A glutamate at the end of one strand stood out on the target, a putative beta-lactamase-inhibitor-like PepSY-like domain-containing protein from Cytophagales. Arginines of the starting design, a 78-residue helical minibinder, converged on it, engaging both its side chain and its backbone. All structures and changes in binding described here were computed, and none was measured at the bench.

Target sequence: MKRNTASLTTLAIALSTVVFAQRLAADKVPAAIKQAFAKAYPTAKAVKWDKEGKDYEASFEQGEDELSVVFDEKGQVLETEKEIKFSELPAAVQQALKGKKVKEAAIIMKGGKTMYEAEVGGKDLMFDSEGKPIK

Starting design: QSTREKIRAYLQRVRERFGEEPYQELRGLVRAIRRRRRRGRDTEDLVDRLTAAALRIQQEHGQPPQFAFDLVILVNQQ

Backbone model:
Amino acid sequence: MKRNTASLTTLAIALSTVVFAQRLAADKVPAAIKQAFAKAYPTAKAVKWDKEGKDYEASFEQGEDELSVVFDEKGQVLETEKEIKFSELPAAVQQALKGKKVKEAAIIMKGGKTMYEAEVGGKDLMFDSEGKPIK
Amino acid sequence: QSTREKIRAYLQRVRERFGEEPYQELRGLVRAIRRRRRRGRDTEDLVDRLTAAALRIQQEHGQPPQFAFDLVILVNQQ
């Protein structure tokens, strides 16, 4: 298809349907889950969906933040992750990492618990909010 | 240099040479695979998608066969 006089054909006709079966993850996400997501994250952008067993993961941006959320098939949140700066880690976690070069950090919420992740030397270290390492 | 650092360097070269779109596509899949592994879940479908995306980018930009292989090997070592 060319950009010239076939602009409607380029945009609408057989092109609109054709070859993007691989992008169907969003089409395959239950409406209840998409509604729960839209309600919780109304300003989300660049949303990508992946199926994970019976669960569904959304990966997205909100402002300058990078997030992911896992939903069960009923639309309940099982886990959230948000990329954060070192300065956003709890003071106890920052102290536990004192003197280390931290490349990336994240806050993870799962099962009613909050955990913090920090990348040091290409490995992910996990902590609770009191700076205690988690295995 | 750790495997994760090698992947980061690879993705940065993709960004510099081929632009933001292929960079974000590959980076998104690499990060999704890592999250899936942290949860102890199967990654086969995501690795297949990463492989397909890397092969497509390789073909579109006339890259040698090693382009896609290098990334997939690193991700499988992670």

That glutamate, target E52, belonged to a broad acidic face of strands that also carried D50, E57, E66, E79, E81, E104 and E119. The binder met it with R4 and R8 from helix 1, a row of arginines along helix 2, R41 from the following loop, and L46 and R49 from helix 3. Each mutant was made from, and compared with, the working design, meaning the most favorable sequence up to that point.

E5S with R41Y: a much worse binder, by prediction. No reliable complex emerged. Binder E5 had only grazed target G121 and G122, whereas R41 had formed salt bridges with E52 and D55 and a hydrogen bond to the E52 backbone. Tyrosine cannot supply that positive charge, making R41Y the likelier cause, although the edits were not tested separately.

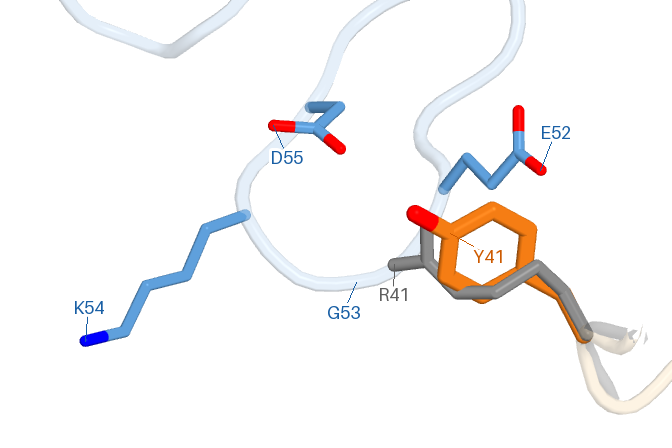
R41Y near target E52 and D55, with the mutant laid onto the earlier pose; the old side chain is gray, the new one orange and target residues blue. Here and below, any dashes link polar atoms that lie close in one sampled model; the text goes by what most predictions agree on, which may be fewer bonds.

Basically, R27M pushed predicted binding sharply downward. The mutant could not be placed on the target with confidence. R27, on binder helix 2, had formed a salt bridge with target E66. Methionine is long and flexible but uncharged, so the result suggested that this position needed its charge as well as its reach.

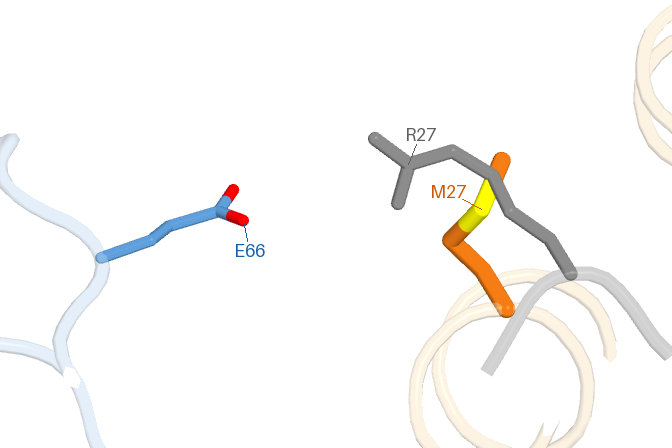
R27M beside target E66.

Mutant R35K behaved in the model as a severely compromised binder. Its position on the target became uncertain even though the charge was conserved. In the middle of helix 2, R35 had paired with target E57, donated a hydrogen bond to S59 and rested against S68 and E81. The flat guanidinium group of arginine can serve several partners at once, which the shorter lysine and its compact amine probably could not.

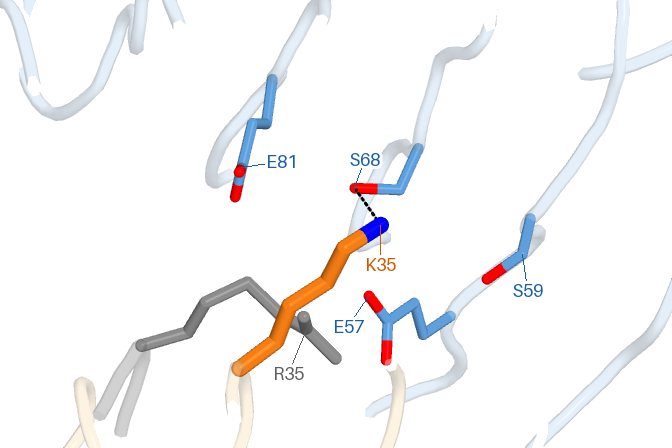
R35K among target E57, S59, S68 and E81.

As a variant of the working design, the mutant carrying R27N, R36Y and R49H was predicted to be a far weaker binder of the target. It yielded no dependable binding geometry. Binder R27 had been paired with target E66 and R49 with D50, while R36 had engaged the E52 side chain and the K51 backbone. All the replacements were largely neutral. Given R27M, the edit at position 27 might have sufficed, so little could be concluded about the others.

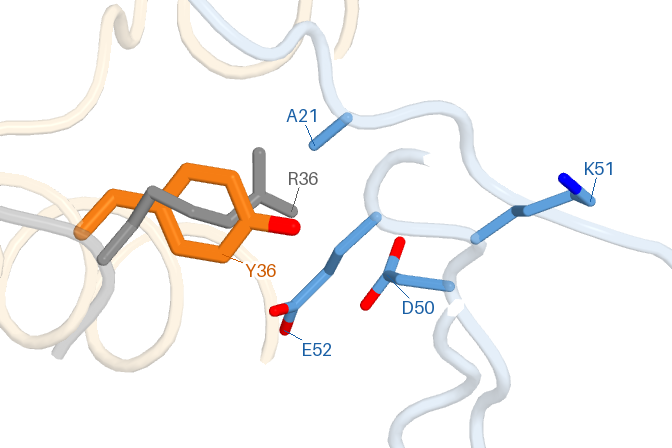
R36Y near target D50, K51 and E52.

R49Q: a much better binder in the prediction. On helix 3, R49 had formed a salt bridge with target D50. Q49 instead lay along the target loop of A21, Q22 and R23 and formed hydrogen bonds to the backbone of Q22 and R23. A neutral side chain plausibly suited this spot because it could settle beside the positively charged R23 without repulsion. R49Q entered the working design.

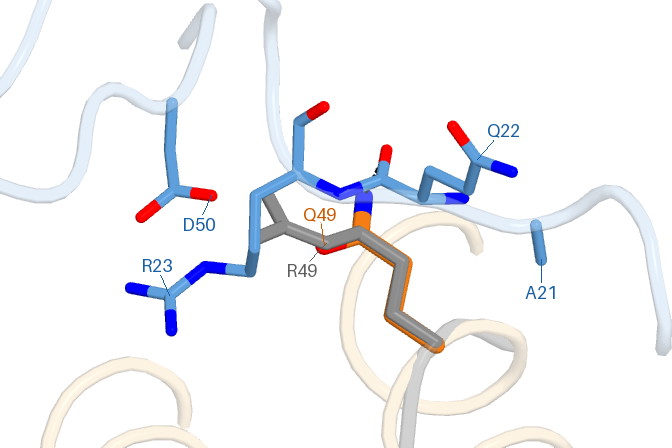
R49Q with target A21, Q22, R23 and D50, the old binder laid onto the new pose.

Together, R8H, A32L and R34K drove computed binding steeply downward. Binder H8 gave up the salt bridges to target E104 and E119, retaining a hydrogen bond to E119 and touching K103. K34 paired with E117 and D124 in place of E104. A32 had only skimmed R23, D50 and E57, and the larger leucine pressed against D50. Elsewhere, R36 gained a salt bridge with target E57, but R4 lost E104, R41 lost its bond to the E52 backbone and L46 left D50. This mutant alone could not show which edit was responsible.

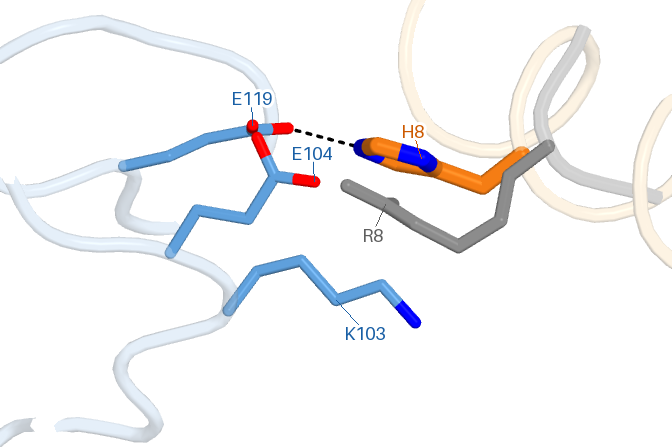
R8H near target K103, E104 and E119.

The mutant combining Q24K and R34K was modelled as an improved binder. On helix 2, Q24 had made no lasting contact, whereas K24 formed a salt bridge with target E61. K34 again switched from E104 to E117 and D124. Binder R27 picked up E104 as R4 released it, and R31 added a salt bridge with E81 and closer contact with E83. The gain probably reflected fuller pairing across the acidic face, but could not be assigned to either lysine. Both were carried forward.

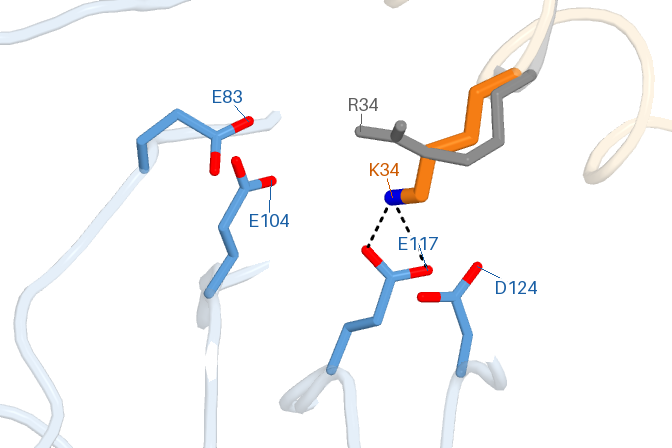
R34K among target E83, E104, E117 and D124.

Relative to the working design, the R4L, R8M and R39T mutant was expected to bind far more weakly. The prediction settled on no trustworthy complex. Binder R4 had formed salt bridges with target E119 and D124, R8 with E104 and E119, and R39 with E52, E57 and E79. Removing charge from helix 1 and the end of helix 2 together likely left both regions poorly matched to the target's carboxylates.

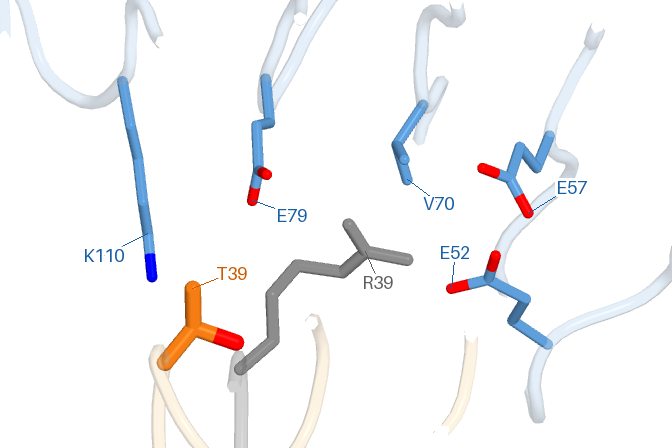
R39T near target E52, E57 and E79.

R4V, Q49L and N76S: essentially no change in predicted binding. Binder V4 stayed against target E119 and G122 without the salt bridges, while R8 drew closer to E104. L49 covered A21, Q22 and R23 without the backbone hydrogen bonds, and position 76 made no sustained contact before or after. Unless the edits offset one another, the charge at position 4 was dispensable, and the benefit of R49Q owed more to fit or to removing arginine than to hydrogen bonding. The edits were not retained.

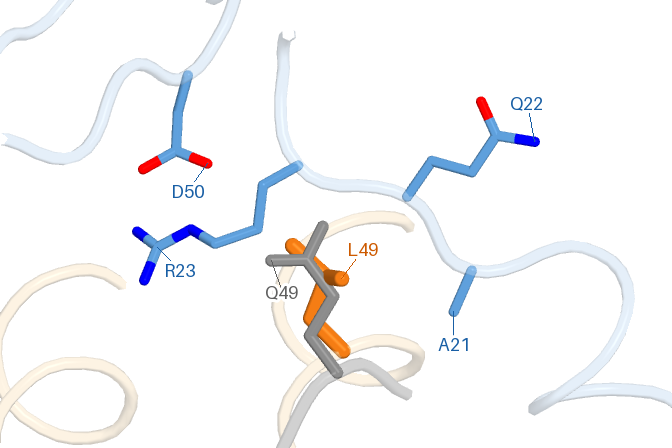
Q49L alongside target A21, Q22, R23 and D50.

In combination, R4E, V47N and D48Q sent modelled binding well downward. Binder E4 still touched target G122 but placed a negative charge near E119 and D124, and K34 shifted from E117 to E119. Position 47 remained clear of the target. D48 had brushed T17, V18 and A21, and Q48 brushed only A21. Since a neutral valine had been tolerated at position 4, repulsion was a reasonable explanation, though the helix 3 edits may have contributed.

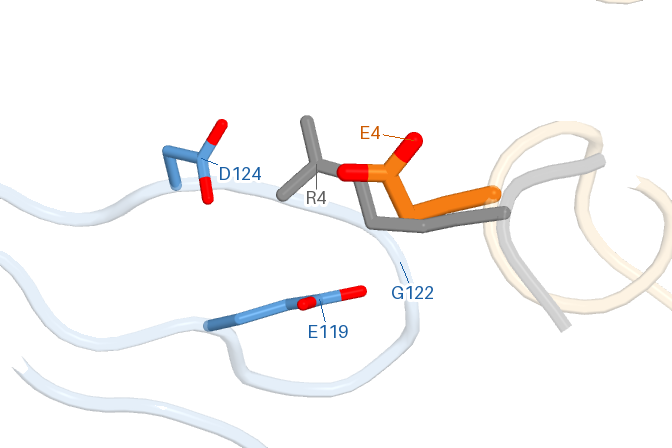
R4E close to target E119, G122 and D124.

The mutant with R38K, D48E and A52I behaved as a compromised binder in the prediction. On helix 2, K38 kept salt bridges with target E81 and E117 but lost the one with E79 and the contact with I108. On helix 3, E48 had no consistent partner, and I52 merely grazed A21 where alanine had sat against V19. Binder R27 also lost E104, and R31 lost its bridge to E81 and its close fit with E83. Shorter reach at position 38 and added bulk at position 52 were both plausible causes.

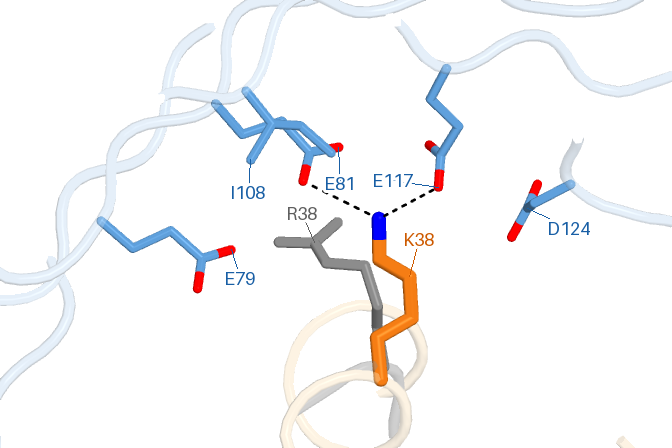
R38K among target E79, E81, I108 and E117.

As a variant of the working design, R8H alone was predicted to be about equally effective. Histidine lost the salt bridges to target E104 and E119, but lay against both residues and K103 and formed a hydrogen bond to E119, apparently an adequate substitute. With R8H neutral here and R34K already part of an improvement, A32L became the leading suspect in the earlier mutant that combined them, although the backgrounds differed. The working design kept R8.

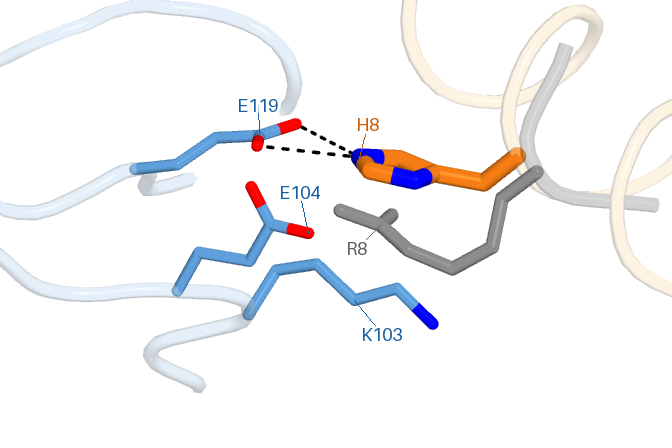
R8H against target K103, E104 and E119.

A32Y, E44Y and D48N: a much worse predicted binder. Binder Y32 contacted target D50 and E57 and formed a hydrogen bond to E57, but R36 lost its salt bridge with E52, R39 its close fit with E79 and L46 its contact with D50. Position 44 stayed away from the target, and N48 only brushed A21. The L46 contact had also disappeared in the mutant containing A32L, suggesting that bulk at position 32 displaced neighboring side chains. Neither replacement of A32 was tested alone.

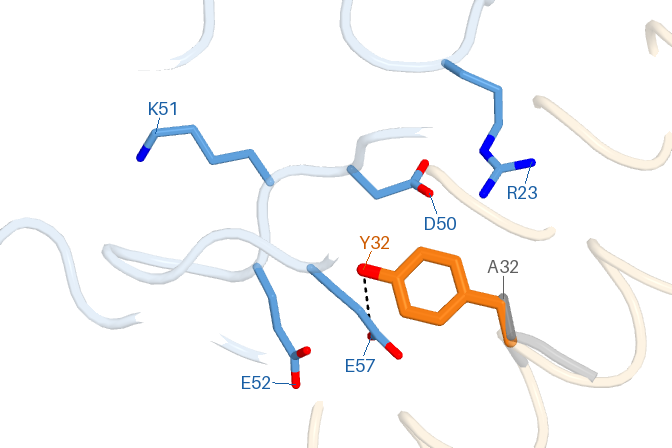
A32Y near target R23, D50, E52 and E57.

Collectively, Q12D, E44D and I73N moved computed binding upward. Binder positions 12, on helix 1, and 73, on helix 4, had no persistent target contact before or after. D44, on helix 3, came just within reach of target K2 and R3, where weak electrostatic attraction was possible. The contacts did not explain the gain. All three edits joined the working design.

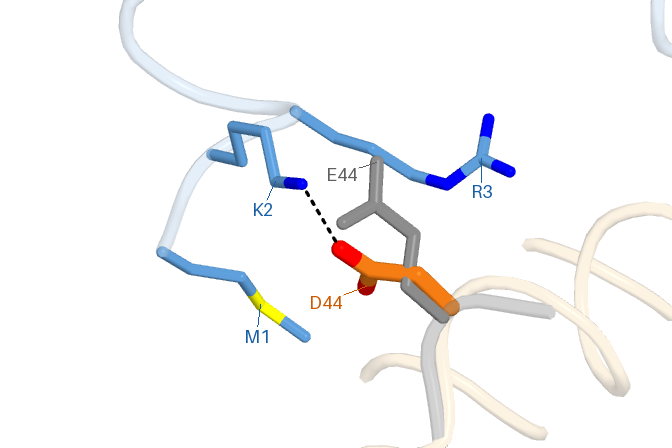
E44D near target M1, K2 and R3.

Mutant R39E was modelled as a badly compromised binder. No credible placement on the target remained. Binder R39 had bridged target E52, E57 and E79, so the edit removed those attractions and put a carboxylate where it would likely be repelled. This single edit showed that the position was sensitive, without separating the lost charge from the added repulsion.

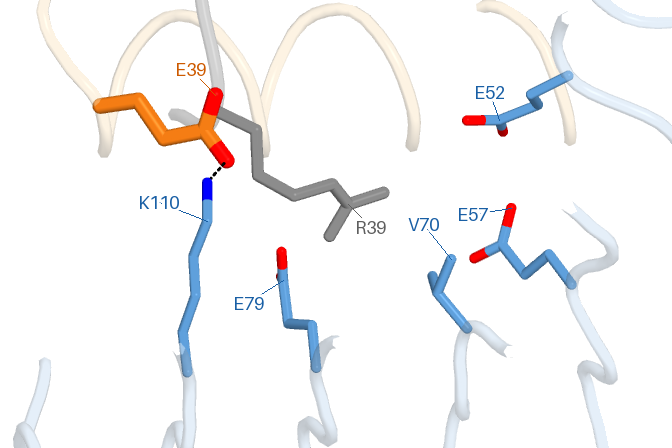
R39E among target E52, E57 and E79.

Against the working design, the R4F, R39Q and N76L mutant was predicted to be a far weaker binder. Its arrangement on the target was again unresolved. Binder R4 had paired with target E119 and D124, R39 had bridged E52, E57 and E79, and N76 had only skirted R3. Position 4 had tolerated losing its charge, whereas every mutant lacking R39 had fared badly, which pointed toward R39Q. An effect of the bulky phenylalanine or of N76L could not be excluded.

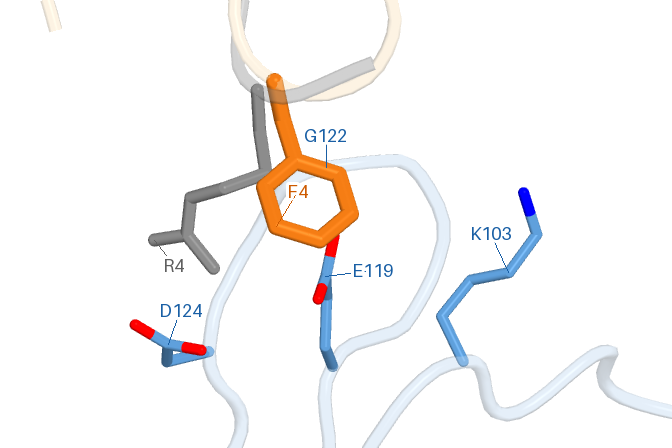
R4F near target E119, G122 and D124, with the mutant laid onto the earlier pose.

The best design overall carried Q12D, Q24K, R34K, E44D, R49Q and I73N. It was predicted to bind far better than the starting design, with a confidently modelled interface.

Final design: QSTREKIRAYLDRVRERFGEEPYKELRGLVRAIKRRRRRGRDTDDLVDQLTAAALRIQQEHGQPPQFAFDLVNLVNQQ

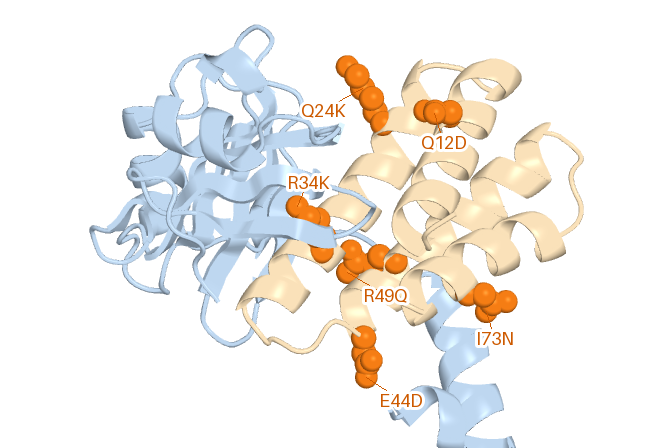
The final complex, with the target pale blue, the binder pale orange and side chains that differ from the start shown as orange spheres.

The predictions favored a strongly basic helix 2 laid across the target's acidic strands. The clearest preferences were for arginine at binder position 27, facing E66 and E104, at 35, facing E57, S59 and S68, and at 39, between E52, E57 and E79. R31, R36, R38 and R41 completed this network but were never changed alone, and lysines at 24 and 34 were favored as a pair, reaching E61, E117 and D124. Helix 1 was more permissive, accepting valine at 4 or histidine at 8. Helix 3 was best served by neutral glutamine or leucine at 49, against the target's A21 to R23 loop, and ended with D48, T51 and A52 lying on V18. The predictions argued against arginine at 49, lysine at 35 and removing or reversing the charge at 27 or 39. More tentatively, they also disfavored an acid at 4, bulk at 32 or 52, and replacing D48.